# Reshaping a nanobody against a GNAT family acetyltransferase

Our target was a GNAT family acetyltransferase from Eubacteriales, possibly a single domain of it: MIQNDDILNMNFYKKEKFTGSYQGMRYLIQKDQEEDAEDENVKHDIFRVTIWPGPYNFASTADDLKSSAVFPFTPEGKEQVVDWLNEQWSARRTEWPGR

Our starting binder was this nanobody: QVQLQESGGGLVQPGGSLRLSCAASGFTLSDHTMYWVRQAPEKGLEWVSVIFGISGKTYYADSVKGRFTVSRDNAKNTLYLQMNSLKPEDAAQYYCAKNDPYSGTRAKLVRGQGTQVTVSS

Predicted complex (target, then binder):
Amino acid sequence: MIQNDDILNMNFYKKEKFTGSYQGMRYLIQKDQEEDAEDENVKHDIFRVTIWPGPYNFASTADDLKSSAVFPFTPEGKEQVVDWLNEQWSARRTEWPGR
Amino acid sequence: QVQLQESGGGLVQPGGSLRLSCAASGFTLSDHTMYWVRQAPEKGLEWVSVIFGISGKTYYADSVKGRFTVSRDNAKNTLYLQMNSLKPEDAAQYYCAKNDPYSGTRAKLVRGQGTQVTVSS
Repeated sequence: MIQNDDILNMNFYKKEKFTGSYQGMRYLIQKDQEEDAEDENVKHDIFRVTIWPGPYNFASTADDLKSSAVFPFTPEGKEQVVDWLNEQWSARRTEWPGR
Repeated sequence: QVQLQESGGGLVQPGGSLRLSCAASGFTLSDHTMYWVRQAPEKGLEWVSVIFGISGKTYYADSVKGRFTVSRDNAKNTLYLQMNSLKPEDAAQYYCAKNDPYSGTRAKLVRGQGTQVTVSS
């Protein structure tokens, strides 16, 4: 399973994004801001995590193969990212190549 | 077409309880990670709770942990938020939400019209 320490610490994401993989599932984790759909001036920091079946990187993979989720940009939100990645891998096993 | 309709808001006293409902149509609720978020006047959008689609695992903001419970009834395609021990700072417009399909730019939350919760002393 993916561990919290496998996806680096909070300080890393203030400036960088992280691309990883787990048994055929590729993922990209980054800090971003989400705009309120009703008020574009309201923004908040989030983790944005995207997954797709390997072997290609984010830019070379068709968008309709990608799934995503957002979580608070906090240590607790990072734990939620880890749990979401593990759930997505285990529940959607047939979508991840190289099993 | 994807639709989310929140209901169950209202006026309560501090310490009171409310149960919010979110009726989903156009998609199967249990296939998606679902969120409760809230927005108070002059504040940003605050994450309240998450329930994972397949596992049903739940997460809560620290400010509501122990007081709020997210749940769902998959047969009714409905998401719930049980809110107990309500405080004035819980007053907000509450929305249920899901992620939009990835569009190649960034993930966005799709939400309904919301339901107002007012906590008055």

The site combined a target strand, around A69 and V70, with a helix carrying Q80, D83, W84, E87 and A91. The nanobody's CDR2 loop faced the helix, its CDR3 loop met the strand, and its framework residue W47 rested on target V70, F71 and P72. Numbering runs sequentially along each chain, without an antibody scheme.

The structures and binding outcomes were all predictions, with no affinity measurements behind them. A script made each candidate by placing replacements in the best design so far, which I'll call the working design.

## F52->G and G104->S

When F52->G and G104->S were made in this binder, predicted binding went down. Binder F52 had lain against target D83, W84 and E87, while G104 in CDR3 only grazed target D63. The candidate had no reliable pose. Losing the ring could have hurt, as could restricting a flexible glycine position, and the starting design stayed.

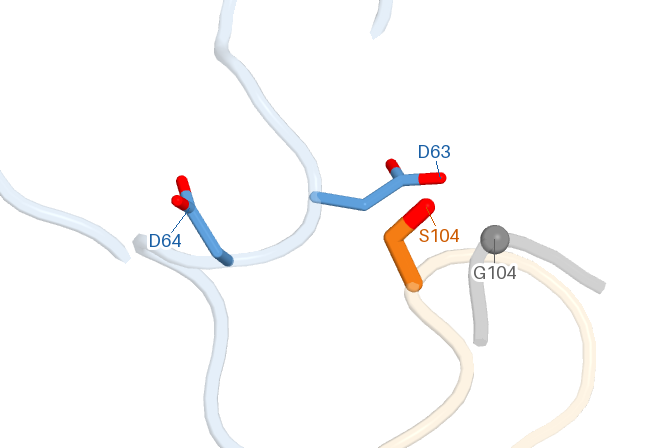
G104->S near target D63 and D64, laid onto the earlier pose, with the old side chain gray, the new one orange and target residues blue. In every panel, a dashed line is a polar contact in that particular model; a bond that most other predictions lack is treated as absent in the text.

## N99->I and Y102->H

Two replacements came next in CDR3, N99->I and Y102->H, and the predicted outcome was essentially no change. Binder position 99 moved its packing from target A69 to V70, and position 102 lost a faint contact with target K66. The pose shifted, and binder Y35 also met target V70. Gains and losses may have cancelled, and neither replacement was kept.

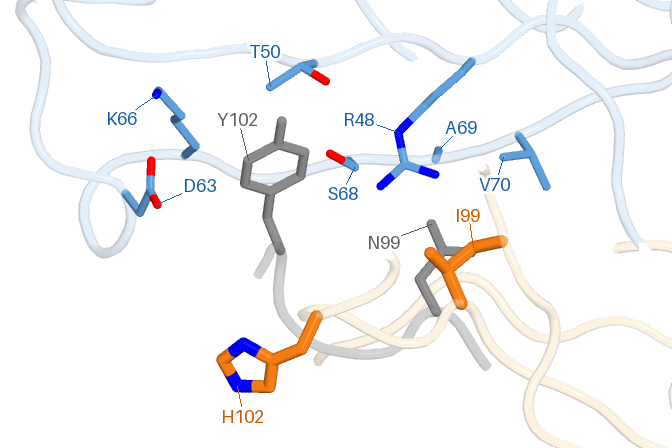
N99->I and Y102->H among target residues including K66, A69 and V70.

## F52->Y, I54->F and S55->R

Compared with the working design, F52->Y, I54->F and S55->R produced looser predicted binding. All three original residues had contacted target E87, the first two by packing and the serine by hydrogen bonds. Three larger side chains may have crowded the helix, but the candidate could not be placed with confidence, and it was dropped.

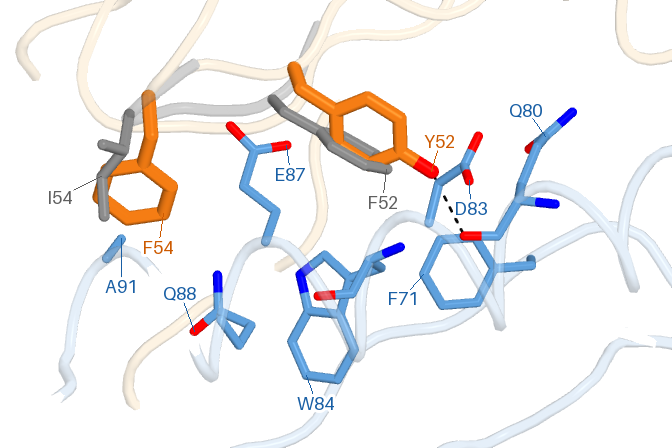
F52->Y and I54->F beside target D83, W84, E87 and A91.

## G53->Y and S55->T

The candidate with G53->Y and S55->T was predicted to be a better binder than the working design. Where glycine had hardly reached target E87, Y53 packed against it and made a backbone hydrogen bond. Binder T33 also gained a hydrogen bond to E87, although T55 lacked the serine's bonds in this model. Fuller coverage of the glutamate may have helped. Both replacements went forward, with the credit undivided.

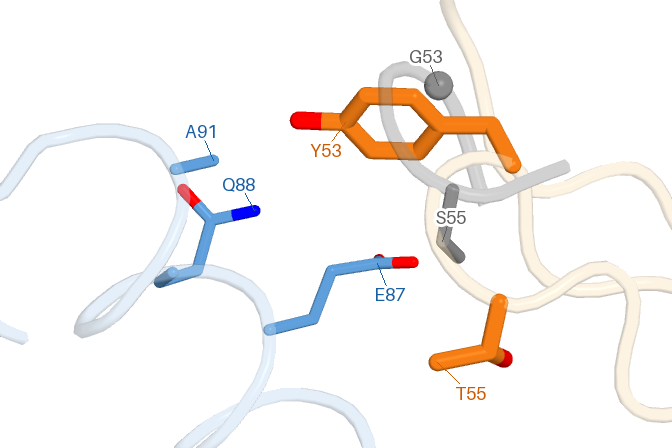
G53->Y and S55->T with target E87, Q88 and A91.

## P101->T

On the next prediction, P101->T made binding stronger. In CDR3, proline had only brushed target S68, whereas threonine formed a hydrogen bond with it, backbone to backbone. Threonine has the amide hydrogen that proline lacks and allows more backbone conformations, so it plausibly let the loop fit the strand better. T101 joined the working design.

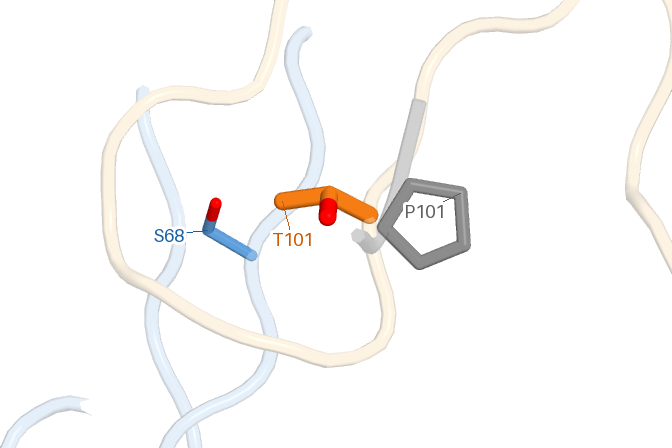
P101->T next to target S68.

## H32->D and I54->R

With H32->D and I54->R in the binder, predicted binding fell. Position 32, in CDR1, had no lasting target contact either way. R54 kept isoleucine's backbone hydrogen bond to target E87 and its packing on E87 and A91. Elsewhere, binder Y59 lost a hydrogen bond to target E79, and binder L45 gained one to target H44. These contacts did not clearly explain the decline, and the pair was discarded.

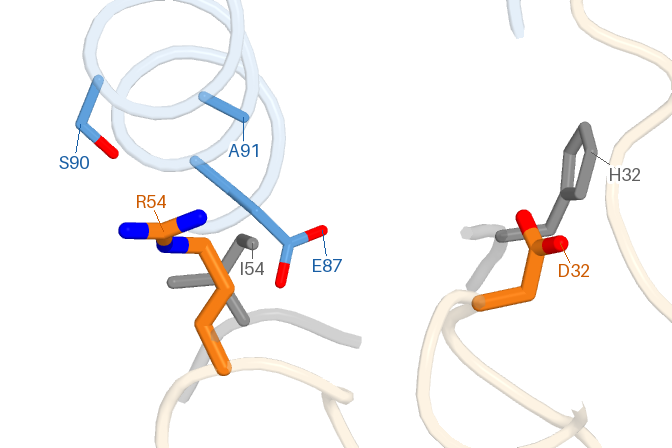
I54->R and H32->D, with target E87, S90 and A91.

## L29->I, T101->P and S103->T

The binder then received L29->I, T101->P and S103->T, and the computed outcome was a decline. Binder position 29 stayed off the target, and position 103 remained marginal. Proline exchanged the backbone pairing with target S68 for a bond to S67, while binder Y59 stopped packing against target D83. That fitted the earlier preference for T101, which we kept.

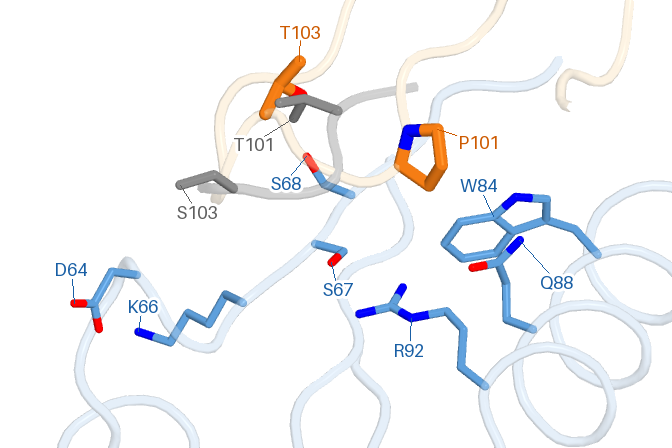
T101->P and S103->T with target residues including K66, S67 and S68.

## Y53->F and Y102->N

Against the working design, Y53->F and Y102->N gave looser modelled binding. Phenylalanine still covered target E87 and A91 but, lacking a hydroxyl, made no hydrogen bond to Q88. In CDR3, position 102 lost its backbone bond to target S67, and T101 lost its pairing with target S68. Either loop could have been responsible, so neither replacement could be blamed alone. Both tyrosines stayed.

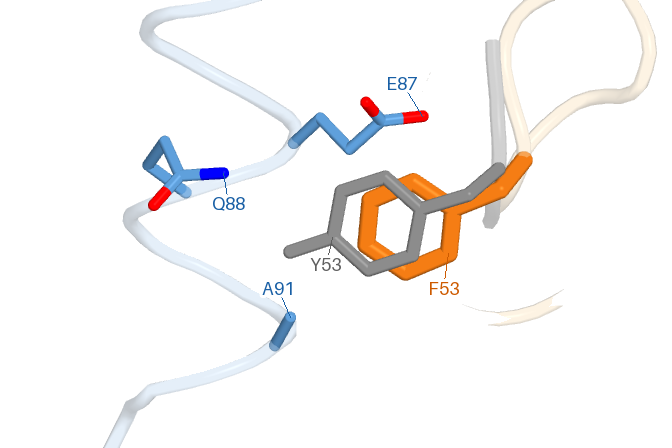
Y53->F beside target E87, Q88 and A91.

## L29->I, Y53->A and T101->P

The candidate carrying L29->I, Y53->A and T101->P was predicted to be a far worse binder, and was set aside. Position 29 again made no steady contact, while alanine gave up tyrosine's packing on the helix and its bond to target Q88.

Notice that proline kept the backbone pairing with target S68 this time, so that bond did not strictly require threonine. Binder G104 and R106, however, each lost a hydrogen bond to S68. Losses in both loops apparently outweighed the gains, which included a salt bridge from binder R106 to target D32.

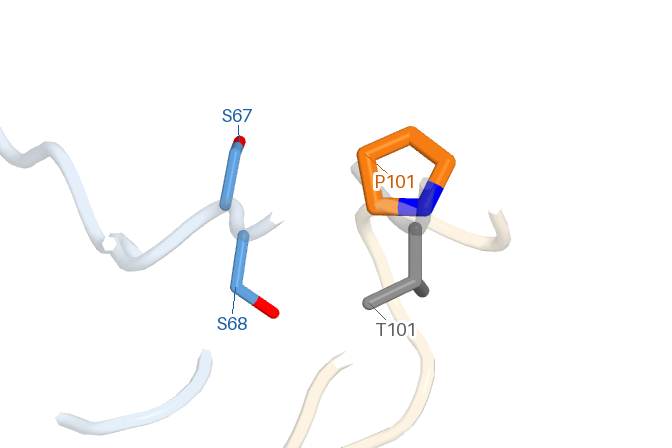
T101->P with target S67 and S68.

## D100->N and L109->K

By prediction, D100->N and L109->K made binding much weaker. Binder D100 had rested on target A69, and the backbone of binder L109 had bonded to target E34. Lysine near a glutamate might sound attractive, but a backbone contact says little about where a side chain points. No trustworthy pose emerged to explain the loss, and the working design stood.

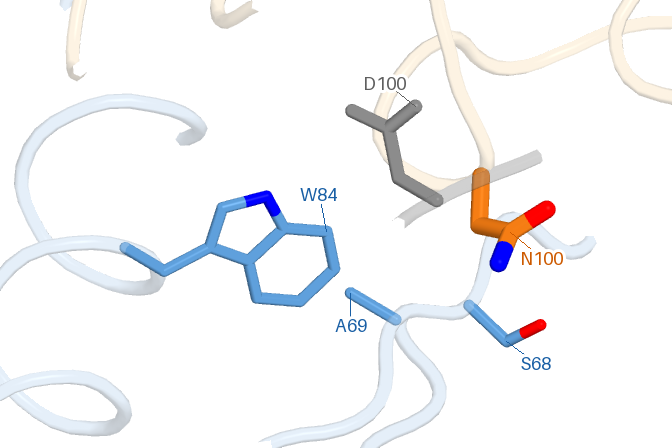
D100->N with target S68, A69 and W84.

## T55->K, N99->W and G104->Y

Once T55->K, N99->W and G104->Y were made, predicted binding dropped steeply. By now, binder T55 was hydrogen bonded to target E87, binder N99 to the backbone of target V70, and binder G104 to the backbones of target D63, K66 and S68. Such close approaches probably left little room for bulk, although the candidate gave no dependable pose to check. None was kept.

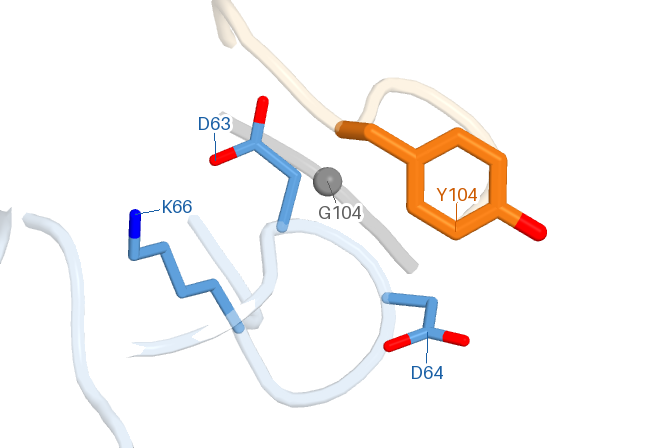
G104->Y laid onto the earlier pose, near target D63, D64 and K66.

## F52->H, Y53->K and N99->L

The next replacements were F52->H, Y53->K and N99->L, and the predicted result was a large decline. Two rings that had packed on the target helix became more polar residues, and leucine could not supply asparagine's side-chain hydrogen bond to target V70. Without a credible pose, these remained possible causes only. The candidate was dropped.

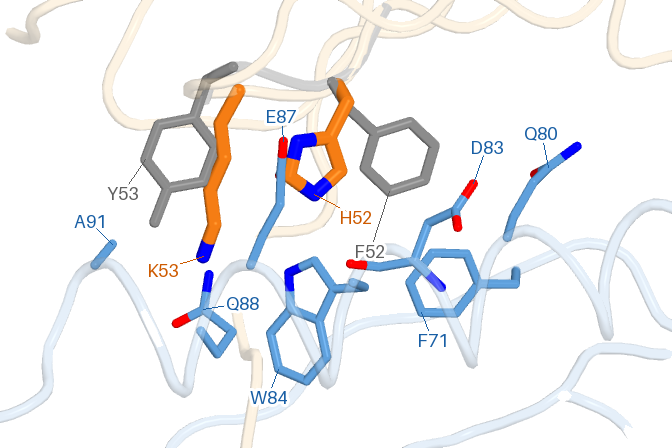
F52->H and Y53->K laid onto the earlier pose, by target D83, W84, E87 and Q88.

## Y35->I, Y53->G and I54->R

Relative to the working design, Y35->I, Y53->G and I54->R produced tighter predicted binding. Binder position 35 let go of target F71, and binder F52 picked up that contact. G53 scarcely touched target E87, while R54 preserved isoleucine's contacts with E87 and A91. At target D36, a salt bridge from binder R111 replaced a hydrogen bond from binder Q39.

The replaced residues gained no contacts themselves, so the benefit may have come from the interface settling differently. Remember that R54 had also appeared in a losing pair, so its company seemed to matter. All three went forward.

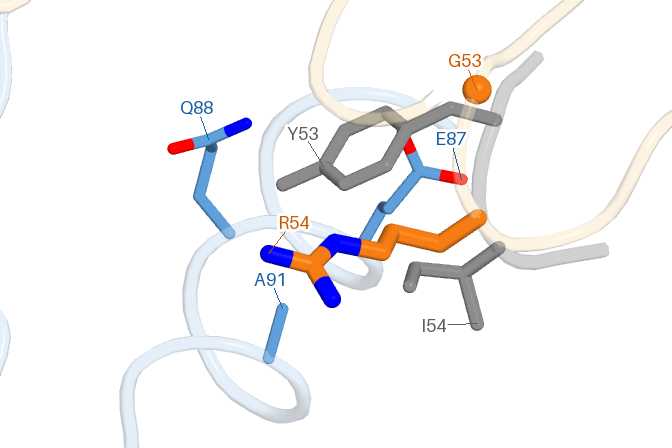
I54->R and Y53->G with target E87, Q88 and A91.

## F52->G

The F52->G candidate was computed to be a worse binder than the working design. The ring had spanned target F71, Q80, D83, W84 and E87, and glycine merely skimmed E87. A new backbone bond from binder G53 to E87 apparently could not repay that lost packing. F52 stayed.

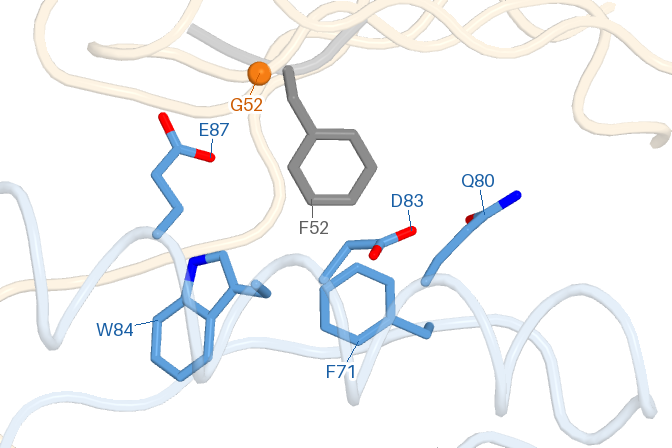
F52->G facing target F71, Q80, D83, W84 and E87.

## F52->R

In the prediction, F52->R made binding far weaker. Arginine formed a salt bridge with target E87 but lost the ring's broad packing. Binder R54 also lost its hold on target E87 and A91, and binder D62 came near the like-charged target E76. One charge pair seemed a poor trade for an aromatic contact, and it was not adopted.

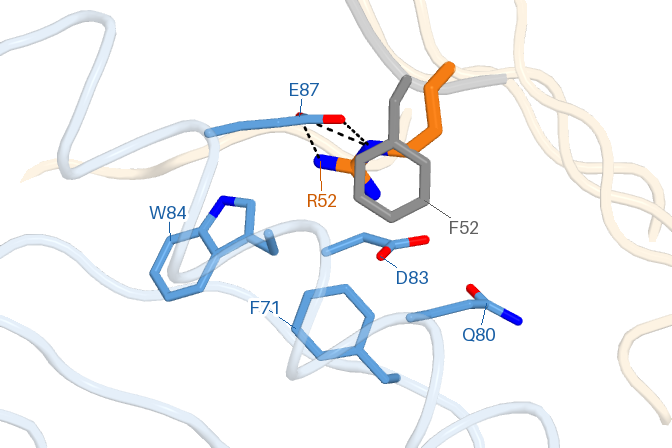
F52->R amid target F71, Q80, D83, W84 and E87.

## V50->Y

When V50->Y was made in the binder, expected binding went down. Valine had lightly touched target Q80, and tyrosine added only a glancing contact with D83. Meanwhile, binder F52 lost target F71 and Q80, and binder R54 lost its backbone bond to target E87 and approached the positive target R92. The larger side chain probably displaced its neighbours, and V50 was retained.

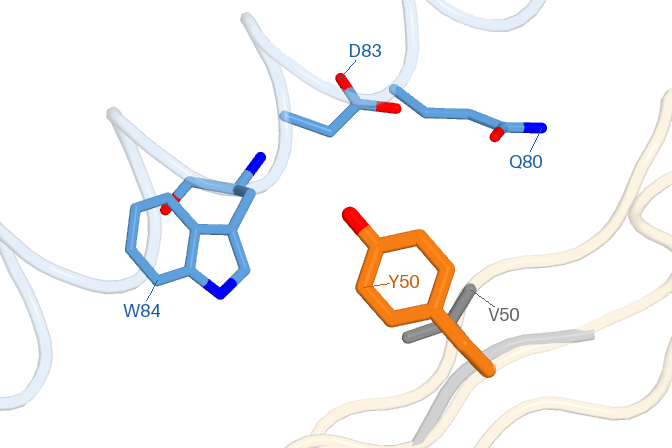
V50->Y with target Q80, D83 and W84, the old binder laid onto the new pose.

## The final design and what this target wants

The best design overall carried Y35->I, I54->R, S55->T and P101->T, with position 53 back at glycine: QVQLQESGGGLVQPGGSLRLSCAASGFTLSDHTMIWVRQAPEKGLEWVSVIFGRTGKTYYADSVKGRFTVSRDNAKNTLYLQMNSLKPEDAAQYYCAKNDTYSGTRAKLVRGQGTQVTVSS

It was predicted to bind far better than the start, with moderate confidence in the modelled interface.

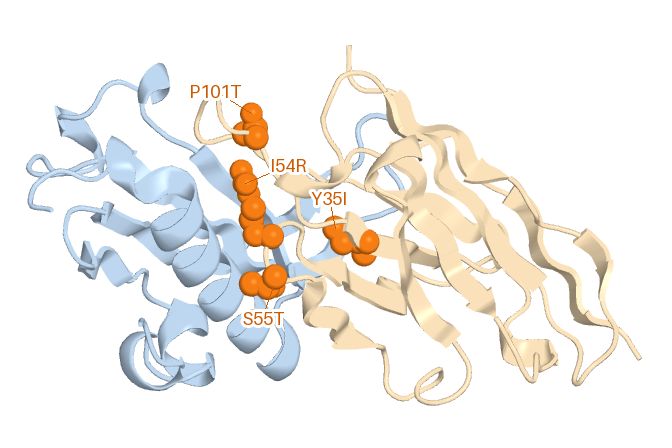
The whole final complex, with the target pale blue, the binder pale orange and side chains that differ from the start as orange spheres.

So what did the predictions favor? At the target helix, they favored phenylalanine at binder position 52, reaching across target F71 and W84 and their neighbours. Around it, binder R54 packed on target E87 and A91, the small hydroxyl residue T55 bonded to E87, and binder K57 and Y59 met target D83 with a positive charge and a hydrogen bond.

Along the target strand, they favored a CDR3 that could pair backbones, with compact N99 against target V70, and T101 and G104 against target S68. Of these, only threonine over proline at 101 was tested alone. The framework completed the modelled interface, with W47 on target F71 and P72, L45 on target H44, and R111 paired with target D36.

The predictions argued against glycine or arginine at binder position 52, tyrosine at 50 and proline at 101. Less directly, they discouraged bulky residues where backbones met, and adding positive charge merely because an acidic target residue lay nearby.